# Mutating a minibinder against a LEA type 2 family protein

How can one small protein cover exposed hydrophobic side chains, satisfy backbone hydrogen-bonding groups and accommodate nearby arginines? That is the problem posed by this site on a LEA type 2 family protein from a Gemmatimonadales bacterium. All structures and binding outcomes here are predictions, with no measurements behind them.

Target sequence: MTRWLRARLLLGLGALGCAGLPGLPENPDIQLSRVVVRGLGVTGGNLDLVLDVRNPNQFDLRGTRLVAGFEVEDTHVGDVTYDNPYTVPRDGVTDVTLPLRFTWSGVGAAFRSLLGAGDIPYTMKGQATLTAVGTTINVPFTRRGRAPISRVRVSPIP

Starting binder, 93 residues: DDDEVRVEFFFRSPKSVAEYRRMFEEAYKNGMEIAEGMEEAATSPRRRRFFRRLVRKFREVKEKFDRADPDEIRELYNELLELWVELFREILQ

Predicted starting complex, target first:
């Protein structure tokens, strides 16, 4: 538990100003809360992956980069990179929306049929790059579960 | 309900006969693969018949497209897009 903290403190002089941190720093909990279908076309579609990032620490975390690979029933759907800064307040939660583009040729048959099922069984693997008081850490995460698909309204072609 | 999401369908108009042909072929291939997969996976007779009918309609439009004069191609591409709308409406129910 403390070995990564000691190595981080030795590397970051700014972090020494936070010596005596209350309790051990904990990695944020990153979960996929829902999948939003934003658009569909003849070549593929656009999804928004809505993550909630929970910070159990008593200090703010500033995220600068989040990368993730997204799979549905063992089929790779896509990779996303989020480079916009975000803050997860101490003892708080922040939503991060990852735009994902997919092609029909790139996804499996199970994914195609699951778009209408109301939720998606998924595996998501990635890393979040976070900064606390000048110390930067990379937090790997792996999540497996089922995420709800937002209810959608289909518009006809004009 | 405030959490309702509107799905946009992105249908870009081709600019030339050659572009119509390329986009038609891609849209046909993808639409057929989806419709065939949905037919095979369907658990109710109603949905299976729907997708079987849709597969037949895709095939019929493709056959017309393969024989079409250049002045017919836009209309056939739009017919293909109407089938895609039917497909998406059934999938997203």
């Amino acid at each position: 538990m403390t070995r990564w903290l000691r190595a981080r403190l030795l590397l970051g002089l700014g972090a020494l100003g936070c010596a005596g941190l209350p309790g051990l720093p904990e990695n944020p909990d990153i979960q996929l809360s829902r999948v939003v279908v934003r658009g569909l076309g003849v070549t593929g579609g656009n999804l928004d992956l809505v993550l909630d990032v929970r910070n159990p620490n008593q200090f703010d975390l500033r995220g600068t980069r989040l990368v993730a690979g997204f799979e549905v029933e063992d089929t790779h759907v896509g990779d996303v990179t989020y480079d916009n800064p975000y803050t997860v307040p101490r003892d708080g939660v922040t939503d991060v929306t990852l735009p994902l583009r997919f092609t029909w040729s790139g996804v499996g048959a199970a994914f195609r049929s699951l778009l209408g099922a109301g939720d998606i069984p998924y595996t998501m693997k990635g890393q979040a790059t976070l900064t606390a008081v000048g110390t930067t850490i990379n937090v790997p995460f792996t999540r497996r579960g089922r995420a709800p698909i937002s209810r959608v309204r289909v518009s006809p072609i004009p | 309900d405030d959490d309702e999401v509107r799905v946009e369908f992105f249908f870009r108009s081709p600019k030339s006969v050659a572009e119509y042909r390329r986009m038609f072929e891609e849209a046909y291939k993808n639409g057929m693969e989806i419709a065939e997969g949905m037919e095979e996976a369907a658990t109710s007779p109603r949905r299976r018949r729907f997708f079987r009918r849709l597969v037949r309609k895709f095939r019929e439009v493709k056959e017309k497209f393969d024989r079409a004069d250049p002045d017919e191609i836009r209309e056939l591409y739009n017919e293909l897009l109407e089938l895609w709308v039917e497909l998406f409406r059934e999938i997203l129910q």

Initially, the binder's first strand pairs with the target backbone, while its first and third helices meet target Leu40, Val42, Trp104 and their neighbours. Mutations always refer to the binder, and each candidate is built from, and compared with, the running best.

## F11Y and N30L

With F11Y and N30L, predicted affinity is far lower. Originally, binder loop residue Phe11 touches target Val42 and Ile157, while Asn30, on the binder's first helix, hydrogen-bonds to the backbone of target Val42 and rests against Trp104. Leucine's side chain cannot form that bond, but the candidate has no reliable pose to confirm this explanation.

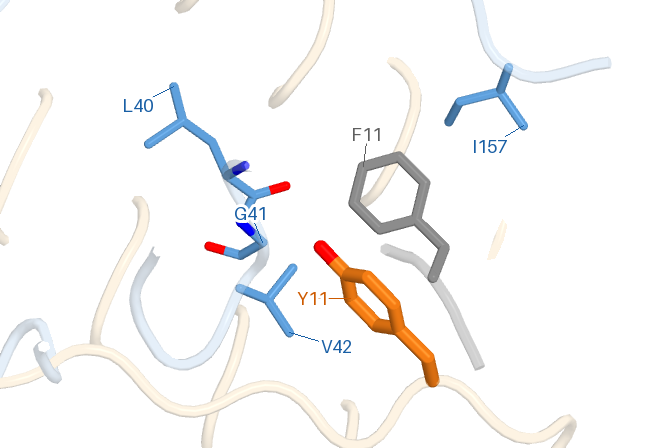
F11Y is overlaid on the earlier pose near target Val42 and Ile157, with the old side chain gray, the new orange and target residues blue. These views use one predicted model apiece and draw its polar contacts as dashes; the text follows the consensus of the predictions, so the two can differ.

## F10N and G37D

Together, F10N and G37D are predicted to improve binding. Binder loop position 10 gives up contact with target Gly39 and a backbone hydrogen bond with Leu40. On the first helix, where glycine made no lasting contact, binder Asp37 meets target Ala109 and Ser113 and forms a salt bridge with Arg112. This charge pairing plausibly outweighs the losses as the pose shifts. Both mutations are kept.

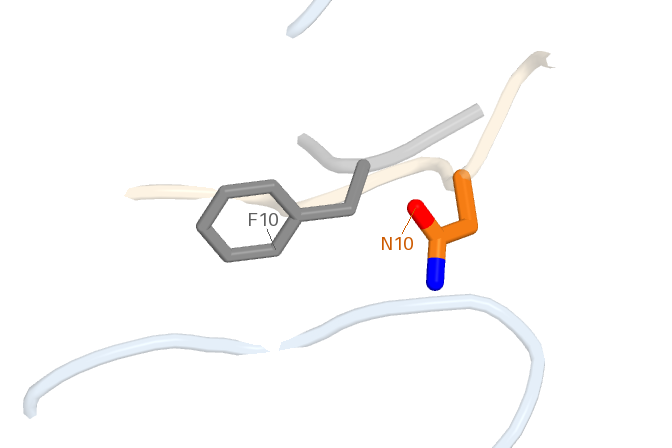
F10N is shown with the old binder overlaid on the new pose and no target residue close enough to draw.

## E4F and N30S

The E4F, N30S candidate scores far below the running best. Binder loop residue Phe4 lies against target Arg153 and Ser155, where glutamate only grazed the surface. Binder Ser30 still touches target Trp104 but loses the Val42 hydrogen bond, perhaps because serine is too short.

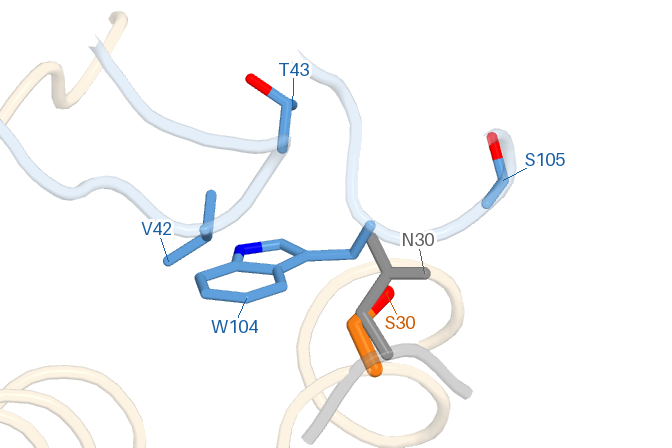
N30S is shown beside target Val42 and Trp104.

## F11T, E36K and L92F

Combining F11T, E36K and L92F is expected to help. On the third helix, binder Leu92 touched target Leu40, Arg151 and Val154. In a shifted pose, Phe92 keeps Leu40 and reaches target Leu115, Gly116 and Val152, suggesting that the ring fills this nonpolar patch better. Binder Thr11 only brushes target Val42 and Lys36 makes no stable contact, though no mutation is tested alone. Binder Val5 also gains backbone hydrogen bonds with target Arg151 and Arg153. All three mutations carry forward.

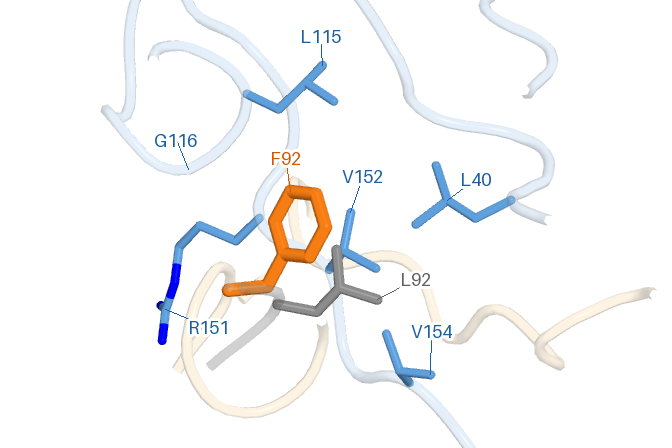
L92F is shown among target Leu40, Leu115, Gly116 and Val152.

## V5A and R6Q

V5A with R6Q is predicted to impair binding. Glutamine removes a positive charge on the binder's strand near target Arg153, which looks attractive. However, the pose moves, binder position 5 loses its backbone bonds, and binder Val7 leaves target Gly39 and Val152, possibly costing more than the charge relief gains.

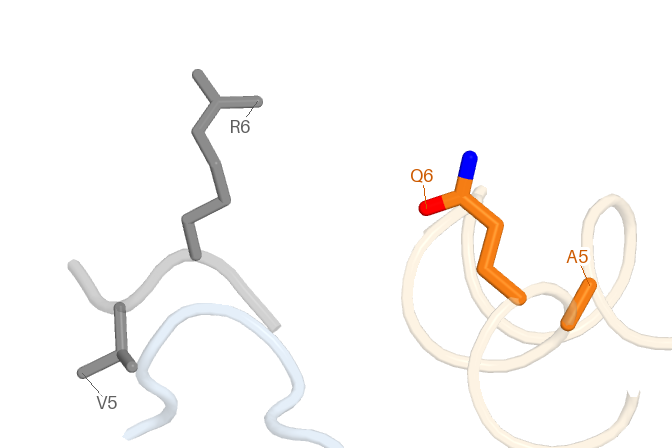
V5A and R6Q are shown with the old binder overlaid on the new pose and no target residue within drawing range.

## M38R and F92L

Predicted affinity is lower with M38R and F92L. On the first helix, binder Arg38 keeps methionine's contact with target Ser113 and adds hydrogen bonds to the backbone of Arg112 and Leu115. Binder Leu92, however, loses target Leu115, Gly116 and Val152, which may mask any benefit.

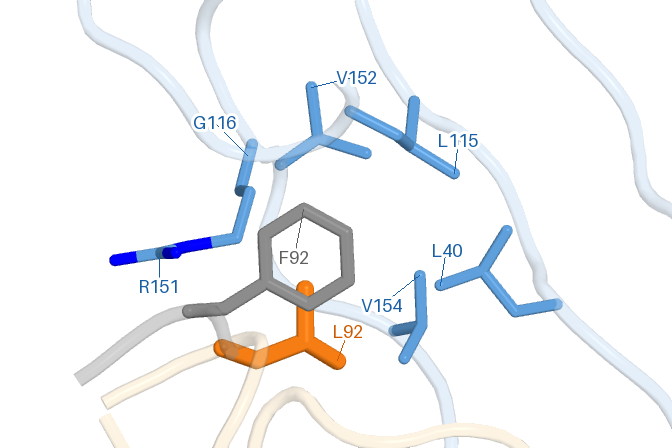
F92L is shown among target Leu40, Leu115 and Arg151.

## E4R and N30F

E4R plus N30F is expected to hurt greatly. Binder Arg4 puts a positive charge beside target Arg153, where glutamate was complementary. Binder Phe30 touches target Trp104 and Ser105 but cannot hydrogen-bond to Val42. Either change could contribute.

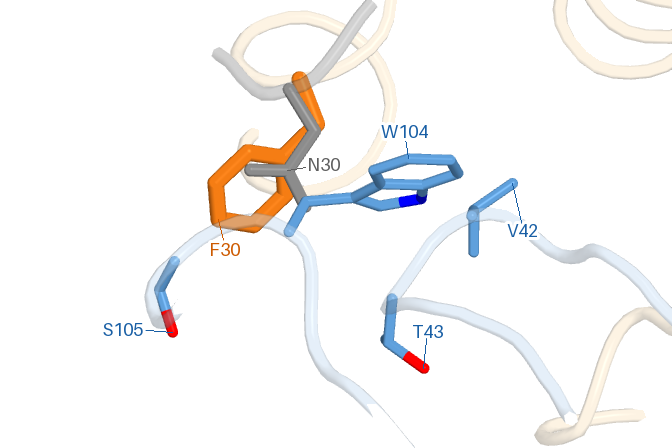
N30F is shown beside target Val42, Trp104 and Ser105.

## D1A, N30D and A41Y

The combination of D1A, N30D and A41Y is predicted to be very harmful. The binder's N-terminal residue loses its salt bridge with target Arg151, while Tyr41 makes fuller contact with target Ser113 than alanine did. Binder Asp30 stays against target Trp104 without the Val42 bond. Aspartate resembles asparagine in shape but lacks its amide hydrogen-bond donor, a likely reason.

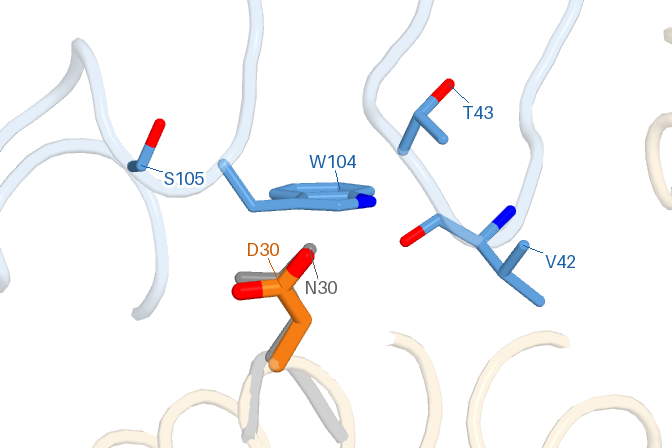
N30D is shown beside target Val42 and Trp104.

## E4L and R6G

With E4L and R6G, the candidate scores below the running best. Binder Leu4 loses glutamate's contacts with target Arg151 and Arg153, and Gly6 only skims target Leu40 and Val154. Glycine's flexibility may loosen the binder's strand, consistent with the altered pose.

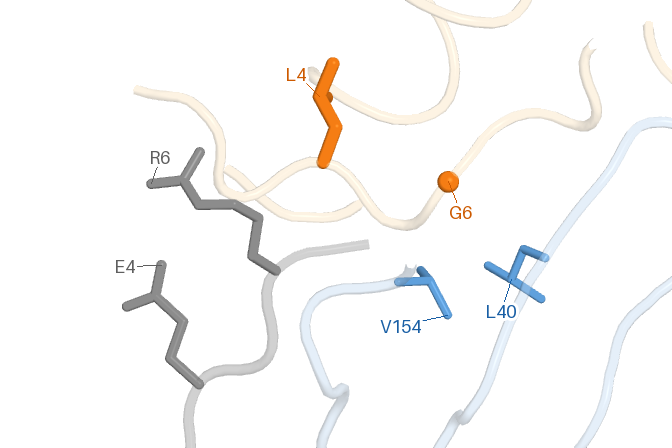
R6G and E4L are shown near target Leu40 and Val154, with the old binder overlaid on the new pose.

## F9E and F92Y

F9E and F92Y together are expected to hurt. Binder strand residue Phe9 covers target Leu40, Gly41, Val42 and Ile157, whereas charged glutamate holds none of this nonpolar surface. Binder Tyr92 keeps target Leu40 but trades Leu115, Gly116 and Val152 for Arg151 and Val154, perhaps because its hydroxyl is costly to bury.

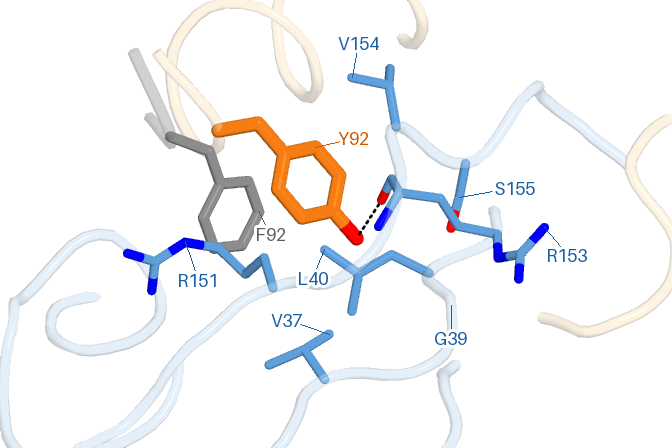
F92Y is shown near target Leu40, Arg151 and Val154.

## E4D and F92V

Predicted affinity is much lower after E4D and F92V. As the pose changes, the shorter binder Asp4 leaves target Arg151 and hydrogen-bonds to Ser155. Binder Val92 touches only target Arg151 and Val154, and seems too small to span the patch between Leu40 and Leu115.

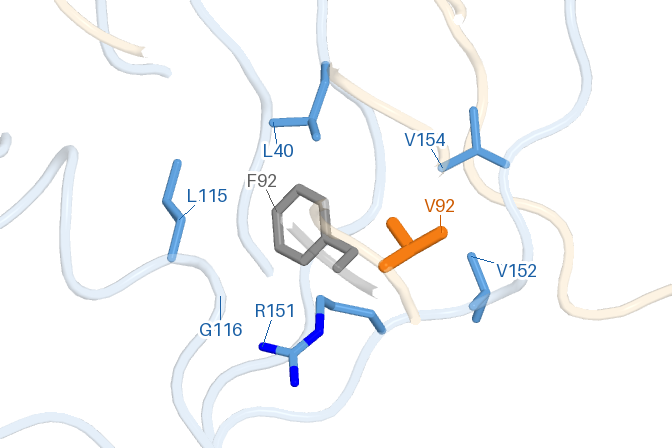
F92V is shown among target Leu40, Leu115, Arg151 and Val154.

## F9L and T11V

F9L with T11V is predicted to be harmful. Binder Leu9 retains target Ile157 but loses Leu40, Gly41 and Val42, and binder Val11 lacks threonine's light touch on target Val42. Hydrophobicity alone may not replace the ring's broad surface.

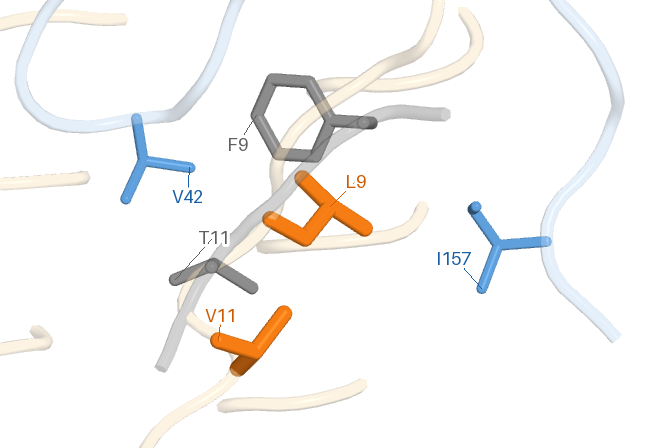
F9L and T11V are shown near target Val42 and Ile157, with the old binder overlaid on the new pose.

## R6A, F9Y and W84D

R6A, F9Y and W84D are predicted to impair binding severely. No dependable pose emerges, so only the old contacts offer clues. Binder Trp84, on the third helix, covered target Val42 and Trp104, a surface that should suit aspartate poorly. The changes to binder Arg6 and Phe9 may also matter.

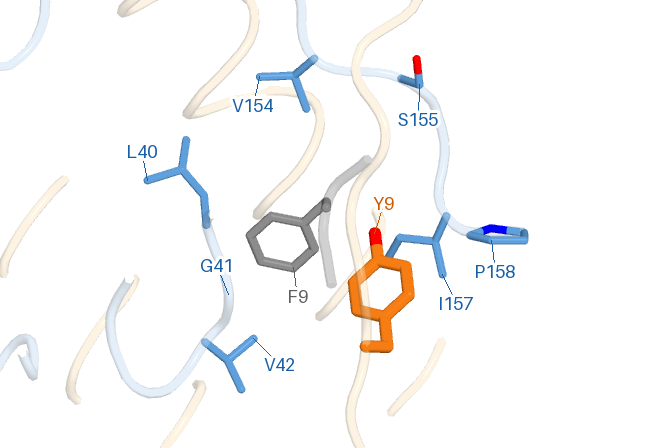
F9Y is overlaid on the earlier pose near target Leu40, Val42 and Ile157.

## R89E and F92I

The R89E, F92I candidate scores far below the running best. On the binder's third helix, Glu89 loses arginine's contact with target Pro156, and Ile92 touches only target Arg151. Branched isoleucine apparently cannot reproduce phenylalanine's fit.

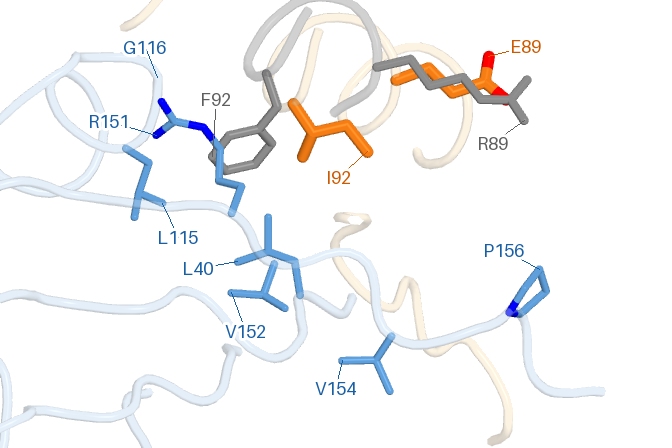
F92I and R89E are shown with target Leu40, Leu115, Arg151 and Pro156.

## E4N, A27L and I34E

E4N, A27L and I34E are expected to hurt badly, and the complex cannot be modelled reliably. Previously, binder Ala27 touched target Val42, and binder Ile34 lay against target Trp104 and Arg112. Along this first helix, leucine might crowd the interface and glutamate might bury a charge. Binder Asn4 also removes a negative charge near target Arg151 and Arg153.

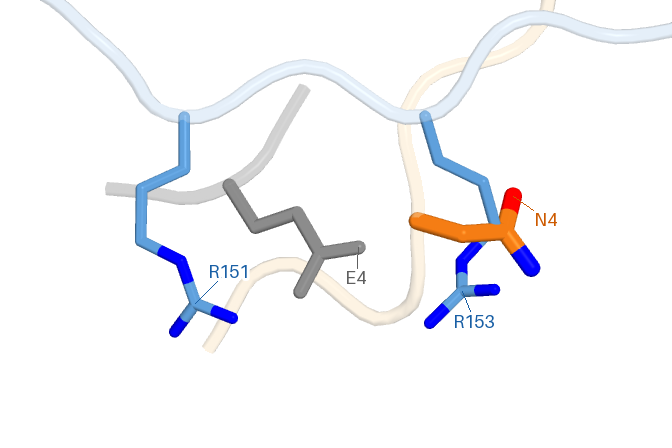
E4N is overlaid on the earlier pose near target Arg151 and Arg153.

## V5F and M38Q

With V5F and M38Q, predicted affinity is higher. Where methionine simply touched target Ser113, binder Gln38 hydrogen-bonds to the backbone of target Arg112, Ser113 and Leu115. An amide plausibly suits the exposed backbone groups at this helix end. In the shifted pose, binder Phe5 rests against target Arg151 in place of valine's backbone bonds, so those bonds appear dispensable. The two contributions cannot be separated, and both mutations are kept.

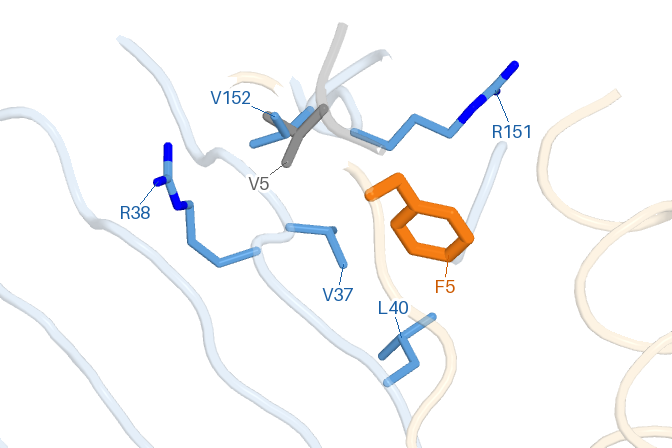
V5F is shown near target Val37, Leu40 and Arg151, with the old binder overlaid on the new pose.

## The final design

The overall best carries V5F, F10N, F11T, E36K, G37D, M38Q and L92F. It scores far above the starting design, with a confidently predicted interface.

Final sequence: DDDEFRVEFNTRSPKSVAEYRRMFEEAYKNGMEIAKDQEEAATSPRRRRFFRRLVRKFREVKEKFDRADPDEIRELYNELLELWVELFREIFQ

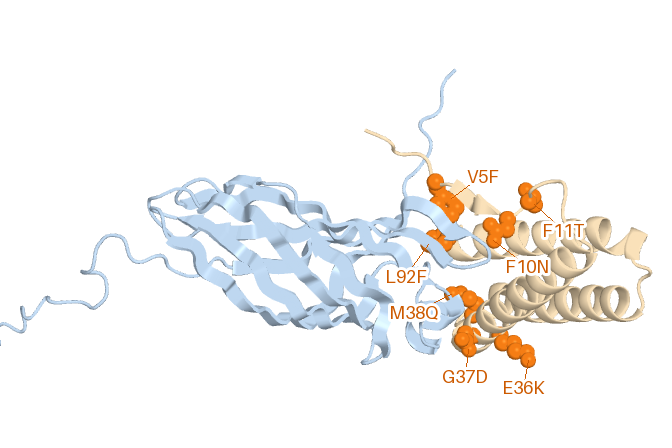
The final complex shows the target in pale blue, the binder in pale orange and the mutated side chains as orange spheres.

## What this target wants from a binder

The predictions favor an aromatic core: binder Phe9, Trp84 and Phe88 over target Leu40, Val42 and Trp104, supported by small Ala27 and hydrophobic Ile34 and Ile91 on the binder. At binder position 92, phenylalanine is the only residue tried that reaches target Leu115 and Gly116.

Around this core, they favor well-placed polar groups: binder Asn30 bonding to the backbone of target Val42, binder Gln38 bonding to the target's helix end, and acidic binder Glu33 and Asp37 pairing with target Arg112.

They disfavor replacing binder Asn30, since every candidate that does so has far lower predicted affinity. They also argue against aliphatic residues or tyrosine at position 92, leucine at 9, and acids at 9, 34 or 84. Because the mutations always come in groups, each preference remains an inference.